# Mutational analysis of a minibinder against a pyridoxamine 5'-phosphate oxidase family protein

The target is a pyridoxamine 5'-phosphate oxidase family protein from Desulfatitalea.

Target sequence: MLAQIDTLIRENTLCVLATAGKEGPHTSLMAYVASSDGKQIFLVTPKDTLKYRNLCHQPKVSLMVDTRERAPRGQVQALTINGLAVEMTVPAELVSTRALFEEQHPHLRRLMQSEQLAFMRVAITSVQLLDGPQKAHFVQMPPQP

Starting binder sequence: MTDEERRAVDAKGRAATEVLEAKGEASSDEELKRRVRAAGDELLAVLEKVKPDHARIIREDLEEFLAGPPTDKAARDFAVVISAMK

The two are predicted to dock like this:
Amino acid sequence: MLAQIDTLIRENTLCVLATAGKEGPHTSLMAYVASSDGKQIFLVTPKDTLKYRNLCHQPKVSLMVDTRERAPRGQVQALTINGLAVEMTVPAELVSTRALFEEQHPHLRRLMQSEQLAFMRVAITSVQLLDGPQKAHFVQMPPQP
Amino acid sequence: MTDEERRAVDAKGRAATEVLEAKGEASSDEELKRRVRAAGDELLAVLEKVKPDHARIIREDLEEFLAGPPTDKAARDFAVVISAMK
């Protein structure tokens, strides 16, 4: 189960990010990068966006990742990834995360040059795997050190 | 930016990403590019008023999309840029 979830996270590159603020929920299509241990998701956003304002208001997020573009219909898998998002501020972490985004998402190169860019770290708290239309599995992640 | 302007950017951004997500509904690459240019120009018209730096990025990525083959990857890549900016 955890190995299957890790594979899905690493083999996909896009998610739908759900954030919530005072005006209700907001969704965005986002490129992401997974941490080497598979317990965190990295995201990047300009600060002048609703998603960033929502994240500053409260950190709970949900991400959806699915395989619809690569899997035959009926074999599509979907992950709902719940977590807590915080803005990354440590310079060494920012440098390494930027490099991962530039390597994995070269199409974002112009966005990555923005002076008002925030990098967010999502600590995964739970995952639900939908393995086809009728199979669902829930995994609670261990507390992170 | 006002709530009205935010809603306009959101609406035009969604319209552009929907054209990219529905690329298979276009009868040809040329028709797809025409639809993407139209939706992109409408997005840029509202975005230039409120977020000129974001508009510049979107404009450059729009022209890059239009200059190359409109593959599934190219459409997704541009849709991600649009979504990140709103």
């Amino acid at each position: 189960m955890l190995a299957q979830i890790d594979t899905l996270i690493r083999e996909n590159t896009l998610c739908v990010l759900a954030t919530a603020g005072k005006e209700g929920p907001h969704t965005s299509l986002m490129a992401y990068v997974a941490s080497s241990d598979g317990k965190q998701i990295f995201l990047v956003t300009p600060k002048d966006t609703l998603k960033y304002r929502n994240l500053c208001h409260q950190p709970k997020v949900s991400l959806m990742v699915d395989t619809r573009e690569r899997a035959p219909r009926g074999q599509v898998q979907a992950l709902t990834i719940n977590g807590l998002a915080v803005e990354m501020t440590v310079p060494a972490e920012l440098v390494s995360t930027r490099a991962l985004f530039e390597e994995q998402h070269p199409h974002l190169r112009r966005l990555m040059q923005s002076e008002q860019l925030a990098f967010m770290r999502v600590a995964i708290t739970s995952v639900q795997l939908l393995d086809g239309p009728q199979k669902a599995h829930f995994v609670q992640m261990p507390p992170q050190p | 930016m006002t709530d009205e302007e935010r809603r306009a950017v959101d609406a035009k951004g969604r319209a552009a990403t929907e054209v990219l997500e529905a690329k298979g509904e276009a009868s040809s690459d040329e028709e797809l590019k025409r639809r993407v240019r139209a939706a992109g120009d409408e997005l840029l018209a509202v975005l230039e008023k409120v977020k000129p730096d974001h508009a510049r990025i979107i404009r450059e990525d729009l022209e890059e999309f239009l200059a190359g083959p409109p593959t599934d990857k190219a459409a997704r890549d541009f849709a991600v840029v649009i979504s990140a900016m709103k």

All structures and binding changes described here are computed predictions, not laboratory measurements.

Step 1. Upon E64D/D77T, the complex is predicted to form about as readily as with the starting design, which remains the parent. The binder's Glu64, on helix 3, forms salt bridges with target Arg109 and Arg110, whereas the shorter Asp reaches only Arg110. On helix 4, Thr77 rests against target His107 as Asp did. New contacts elsewhere, including a hydrogen bond from binder Lys73 to that histidine, may offset the lost bridge.

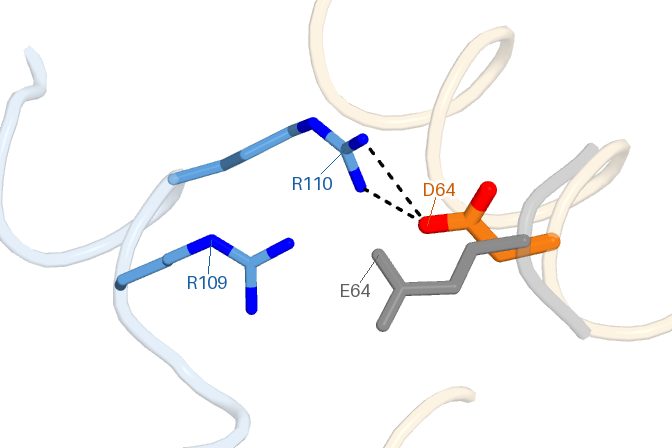
Close-up of E64D near target Arg109 and Arg110, with the old side chain gray, the new one orange and target residues blue. Dashes in these pictures mark polar contacts in a single prediction; the text goes by what most predictions agree on, which may be fewer bonds.

Step 2. With D10E/E60W, the predicted affinity for the target falls. Binder Glu10 gains a hydrogen bond to target His26, while Trp60 lies against target Arg110 without the salt bridge that Glu60 made. A bulky ring may suit this charged site poorly, but this step does not separate the two mutations.

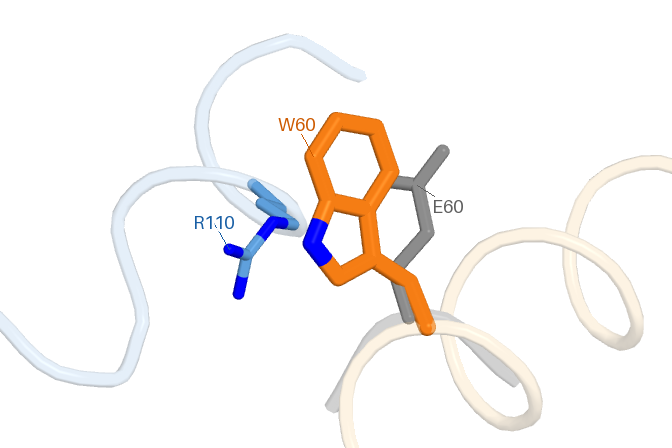
E60W beside target Arg110.

Step 3. The modeled complex suggests that V80F/A84K loosens binding relative to the parent. Binder Phe80 keeps valine's contacts with target Leu14, Leu29 and Ala31 and adds Leu108. Position 84 trades its backbone hydrogen bond to target Lys51 for a bond to the Leu29 backbone, and now places a positive charge near Lys51. Repulsion between the lysines or crowding by the ring could be responsible.

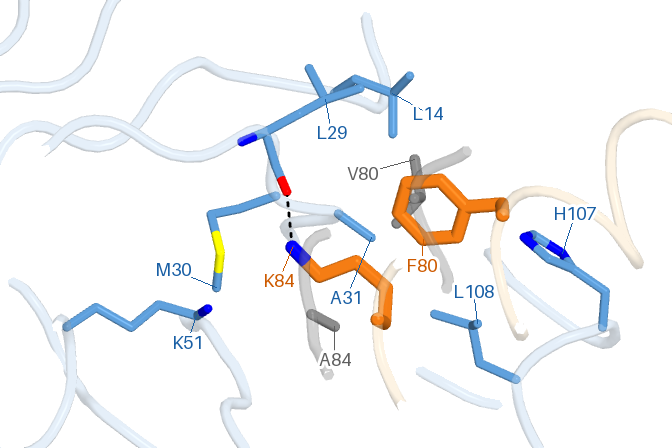
V80F/A84K among target Leu14, Leu29, Ala31, Lys51 and Leu108.

Step 4. Upon E60D/D77N, the complex is expected to form about as readily as before. Binder Asp60 still touches target Arg110 but loses the salt bridge, and Asn77 stays against target His107. Neither that bridge nor the charge at position 77 appears essential.

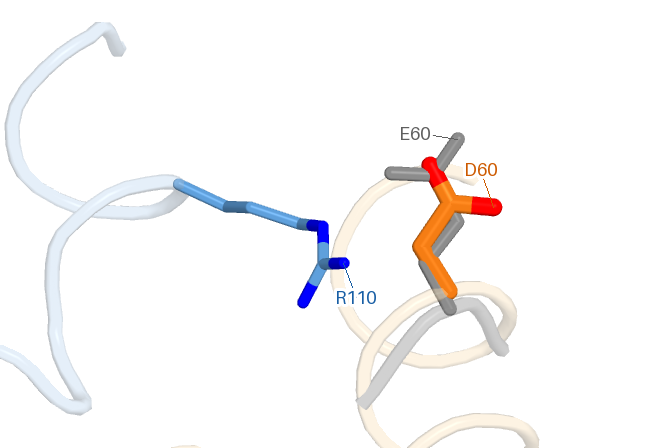
E60D beside target Arg110.

Step 5. With D3L/E60Q, the computed affinity stays about where it was. Binder Leu3 removes a negative charge near target Glu23 but only grazes that residue. Gln60 keeps its packing against target Arg110 and replaces the salt bridge with a hydrogen bond, so a neutral polar side chain seems adequate here.

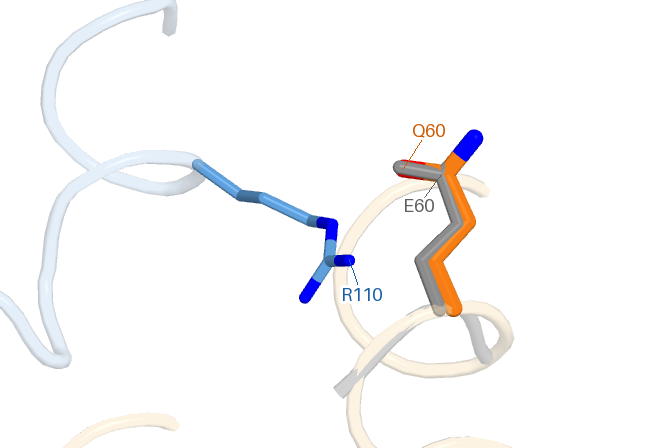
E60Q beside target Arg110.

Step 6. Modeling suggests that D61W greatly loosens binding. In the parent, Asp61 forms a salt bridge with target Arg110. The variant cannot be placed reliably on the target, so its contacts are unknown, but losing the charge and adding a large ring probably both disturb this site.

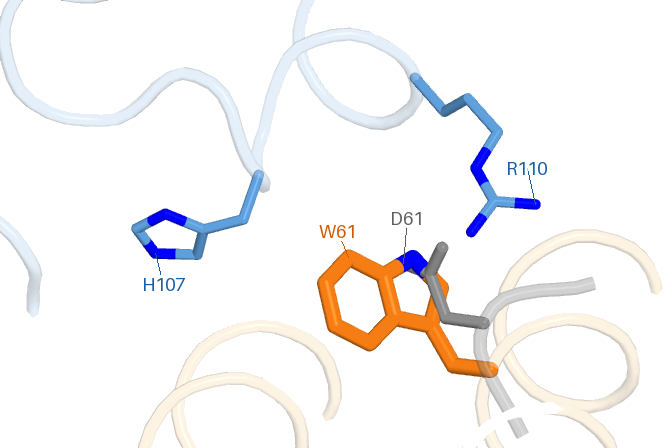
D61W with target His107 and Arg110.

Step 7. Upon D61N/E64A, the complex is predicted to form less readily. Binder Asn61 only brushes target His107 and Arg110, and Ala64 makes no lasting contact. Both positions lose their salt bridges without gaining bulk, which suggests that the target's arginine pair needs negative charge opposite it.

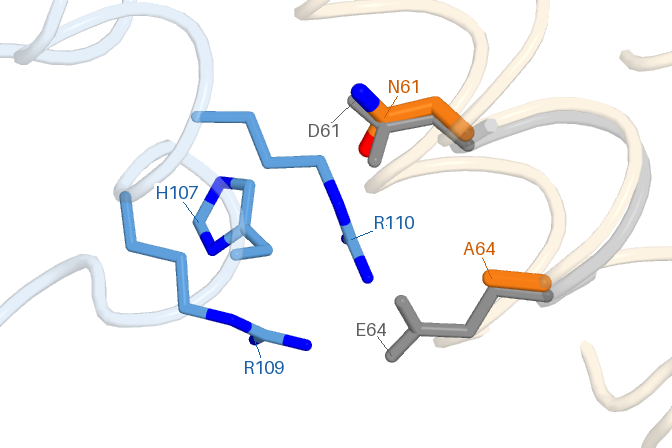
D61N/E64A with target His107, Arg109 and Arg110.

Step 8. With E64Y/D77R, the modeled affinity falls. Binder Tyr64 hardly reaches target Arg110, where Glu bridged both arginines, and the backbone hydrogen bond from binder Lys86 to target Lys51 disappears. Arg77 keeps the packing against target His107 and adds a hydrogen bond, apparently without making up for these losses.

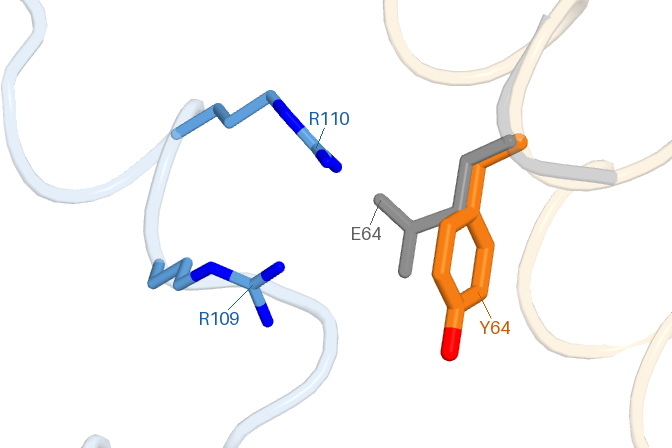
E64Y with target Arg109 and Arg110.

Step 9. The modeled complex suggests that D3E/D77E leaves binding essentially unchanged. The longer binder Glu3 gains a salt bridge with target Arg53 but remains near the like charge of target Glu23, and the two effects may cancel. Binder Glu77 lies against target His107, as every residue tried there so far does.

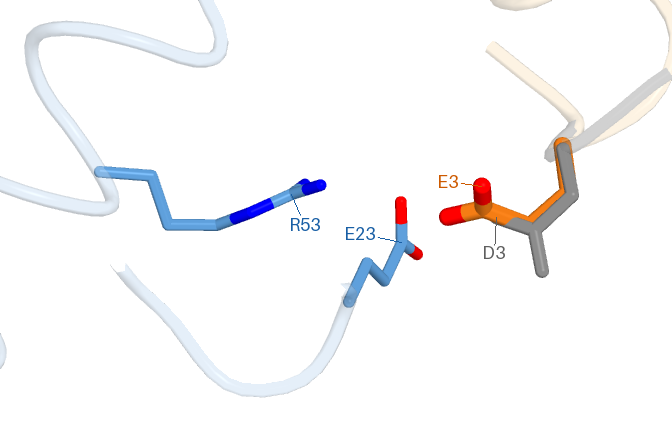
D3E with target Glu23 and Arg53.

Step 10. Upon D3E/A84R, the complex is predicted to form far less readily. No dependable bound arrangement emerges. Because D3E is tolerated in step 9, A84R is the likelier cause. The backbone of binder Ala84 hydrogen-bonds to target Lys51, and a long positive side chain here plausibly brings crowding and repulsion, consistent with step 3.

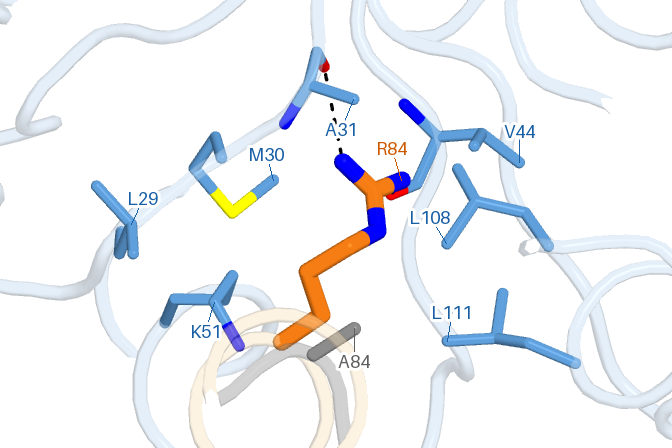
A84R among target Leu29, Lys51, Leu108 and Leu111.

Step 11. With I57F/D77P, the predicted affinity falls sharply, and the binder's placement becomes uncertain. In the parent, Ile57 lies against target Arg110 and Asp77 against target His107. Proline lacks the backbone amide hydrogen that a helix uses and may distort helix 4, although crowding by Phe57 cannot be excluded.

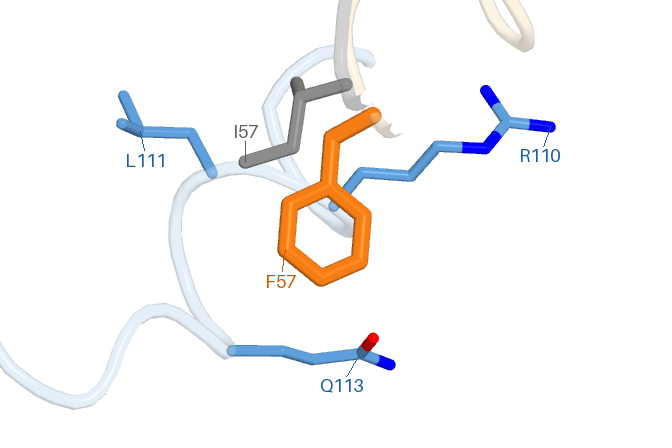
I57F, overlaid on the parent's pose, with target Arg110, Leu111 and Gln113.

Step 12. The modeled complex suggests that E64Y/D77N loosens binding. Binder Tyr64 holds no steady contact, Asn77 remains against target His107, and the bond from binder Lys86 to target Lys51 is again lost. Since D77N is tolerated in step 4, the missing salt bridges at position 64 are the probable cause, in line with steps 7 and 8.

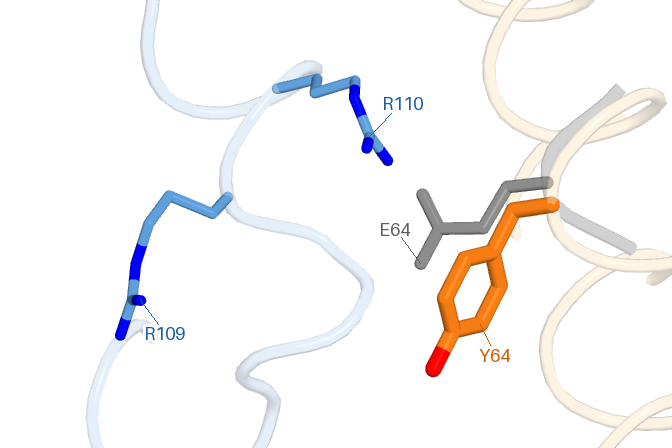
E64Y with target Arg109 and Arg110.

Step 13. Upon D10E, the complex is expected to form about as readily as with the parent, which is still the starting design. Both Asp and Glu at binder position 10 only graze target His26, so the hydrogen bond of step 2 does not recur. This result points to E60W as the source of that step's decline.

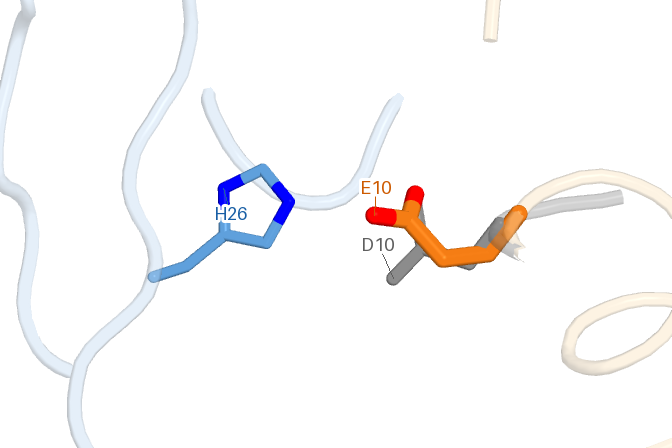
D10E beside target His26.

Step 14. With M85Q/K86Q, the predicted affinity rises, and this variant becomes the parent. Binder Met85 packed against target Leu111, whereas Gln85 touches it and target Thr49 only lightly. The backbone of position 86 now hydrogen-bonds to the backbone of target Leu50 instead of to Lys51, and binder Ser83 loses its bond to the target's Leu29 backbone. The new backbone pairing, or removal of a positive charge near Lys51, may help, but neither mutation is tested alone.

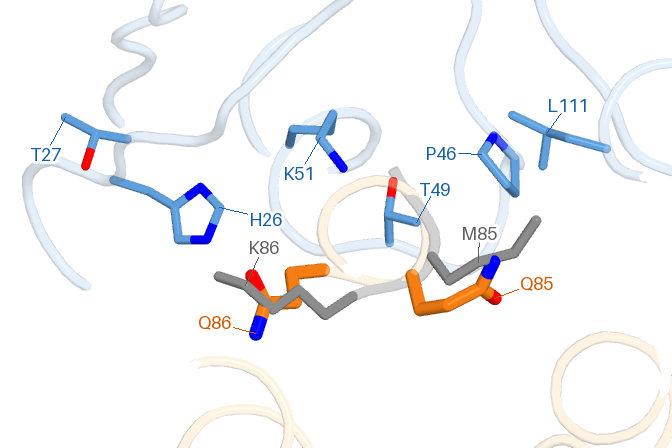
M85Q/K86Q with target His26, Thr49, Lys51 and Leu111.

Step 15. The modeled complex suggests that S83R loosens binding relative to the new parent. Binder Arg83 retains the backbone bond to target Lys51 and gains a hydrogen bond to the backbone of target Thr27, but gives up serine's packing against target Leu29. Binder His54 also loses contact with target Pro46. A small side chain probably sits more closely against this target strand.

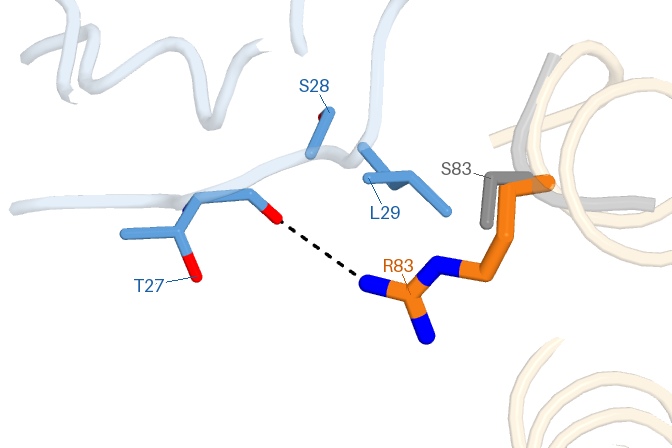
S83R with target Thr27, Ser28 and Leu29.

Step 16. Upon R76E, the complex is predicted to form more readily, and the mutation is carried forward. Binder Glu76 still lies against target Leu14 but loses arginine's salt bridge with target Glu69, which pairs with binder Lys23 instead. Binder Met1 gains contacts with target Glu23 and Leu50, and binder Asp3 no longer sits close to Glu23, while contacts with target Asp48 and Pro46 are lost. The local change does not explain the gain, which may reflect a small shift of the whole binder.

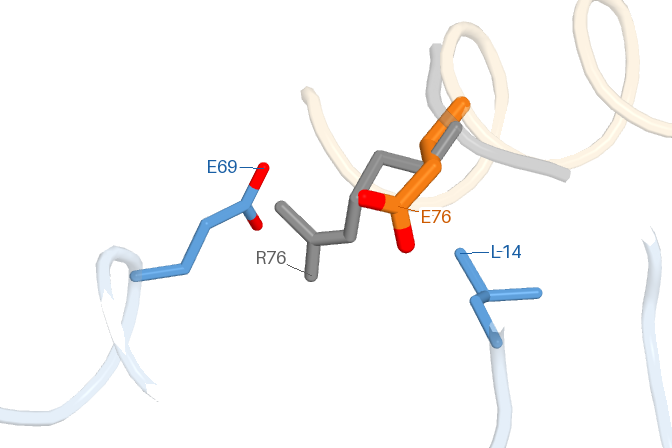
R76E with target Leu14 and Glu69.

Step 17. With T17D/V80T, the computed affinity rises, and the variant becomes the parent. Binder position 17 has no lasting target contact before or after. Val80 packed against target Leu14 and Leu29, whereas the similarly sized Thr lightly touches these and target Ala31, His107 and Leu108. Its hydroxyl may suit the polar edge of this patch, but the contacts do not settle which mutation helps.

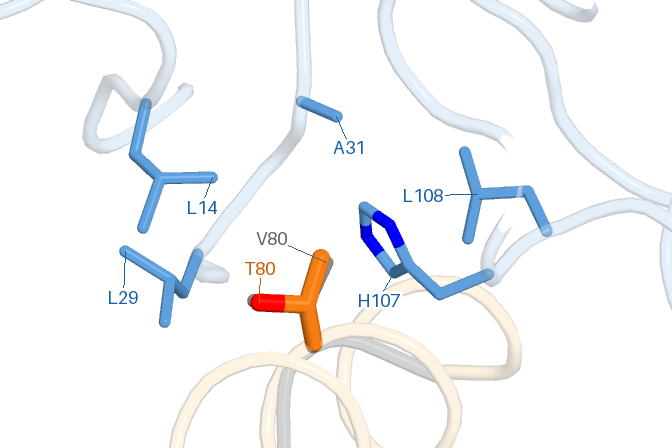
V80T among target Leu14, Leu29, Ala31, His107 and Leu108.

Step 18. The modeled complex suggests that T80S/V81T loosens binding, so the parent is retained. Binder Ser80 hydrogen-bonds to target His107 but loses threonine's light contacts with the nonpolar patch. Thr81 keeps valine's packing against His107 and adds target Leu108. Each mutation removes a methyl group, and the lost nonpolar surface may outweigh the added contacts.

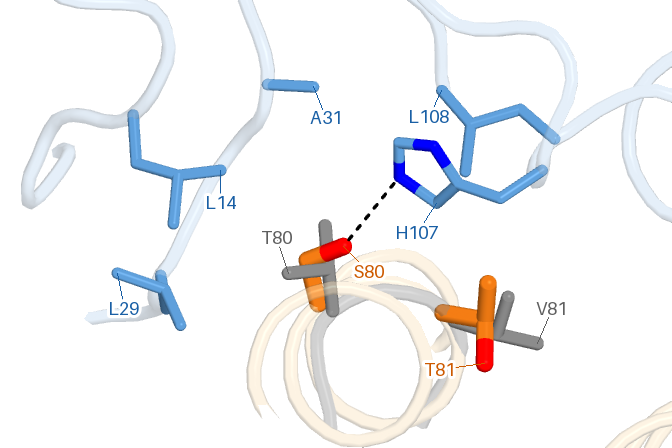
T80S/V81T among target Leu14, Leu29, Ala31, His107 and Leu108.

The best design is that of step 17, which carries T17D/R76E/V80T/M85Q/K86Q. It is predicted to bind far better than the starting design, and its interface is modeled with confidence.

Final binder sequence: MTDEERRAVDAKGRAADEVLEAKGEASSDEELKRRVRAAGDELLAVLEKVKPDHARIIREDLEEFLAGPPTDKAAEDFATVISAQQ

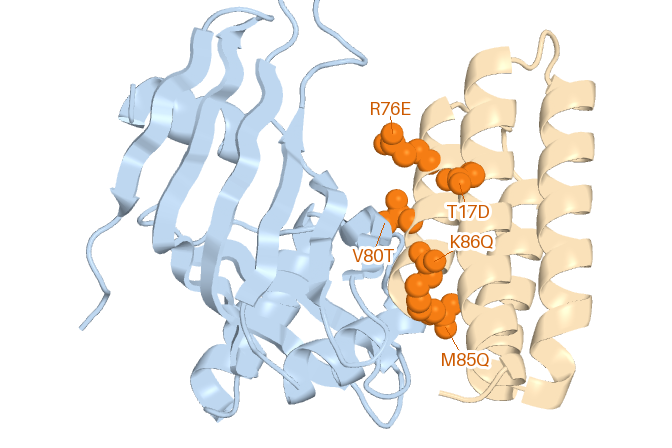
The final complex, with the target pale blue, the binder pale orange and side chains that differ from the start as orange spheres.

The predictions favor an acidic face on binder helix 3 opposite target Arg109 and Arg110. Asp61 and an acid at position 64 appear to matter most, with Ile57 packing alongside. Position 60 accepts Glu, Asp or Gln. Every variant with an aromatic residue at one of these four positions fares worse.

On binder helix 4, the predictions favor compact side chains: Ser83 and Ala84, whose backbones bond to target Lys51, and Thr80 and Val81 near target His107 and the neighboring nonpolar patch. They prefer Glu to Arg at position 76, with binder Lys23 pairing with target Glu69, and a Gln85 and Gln86 ending beside target Leu111 and Leu50. The two glutamines are supported only as a pair, as are Thr80 and Asp17. Position 77 accepts several polar residues. The changes to avoid are long positive side chains at 83 or 84, loss of nonpolar surface at 80 and 81 together and, probably, proline within the helix.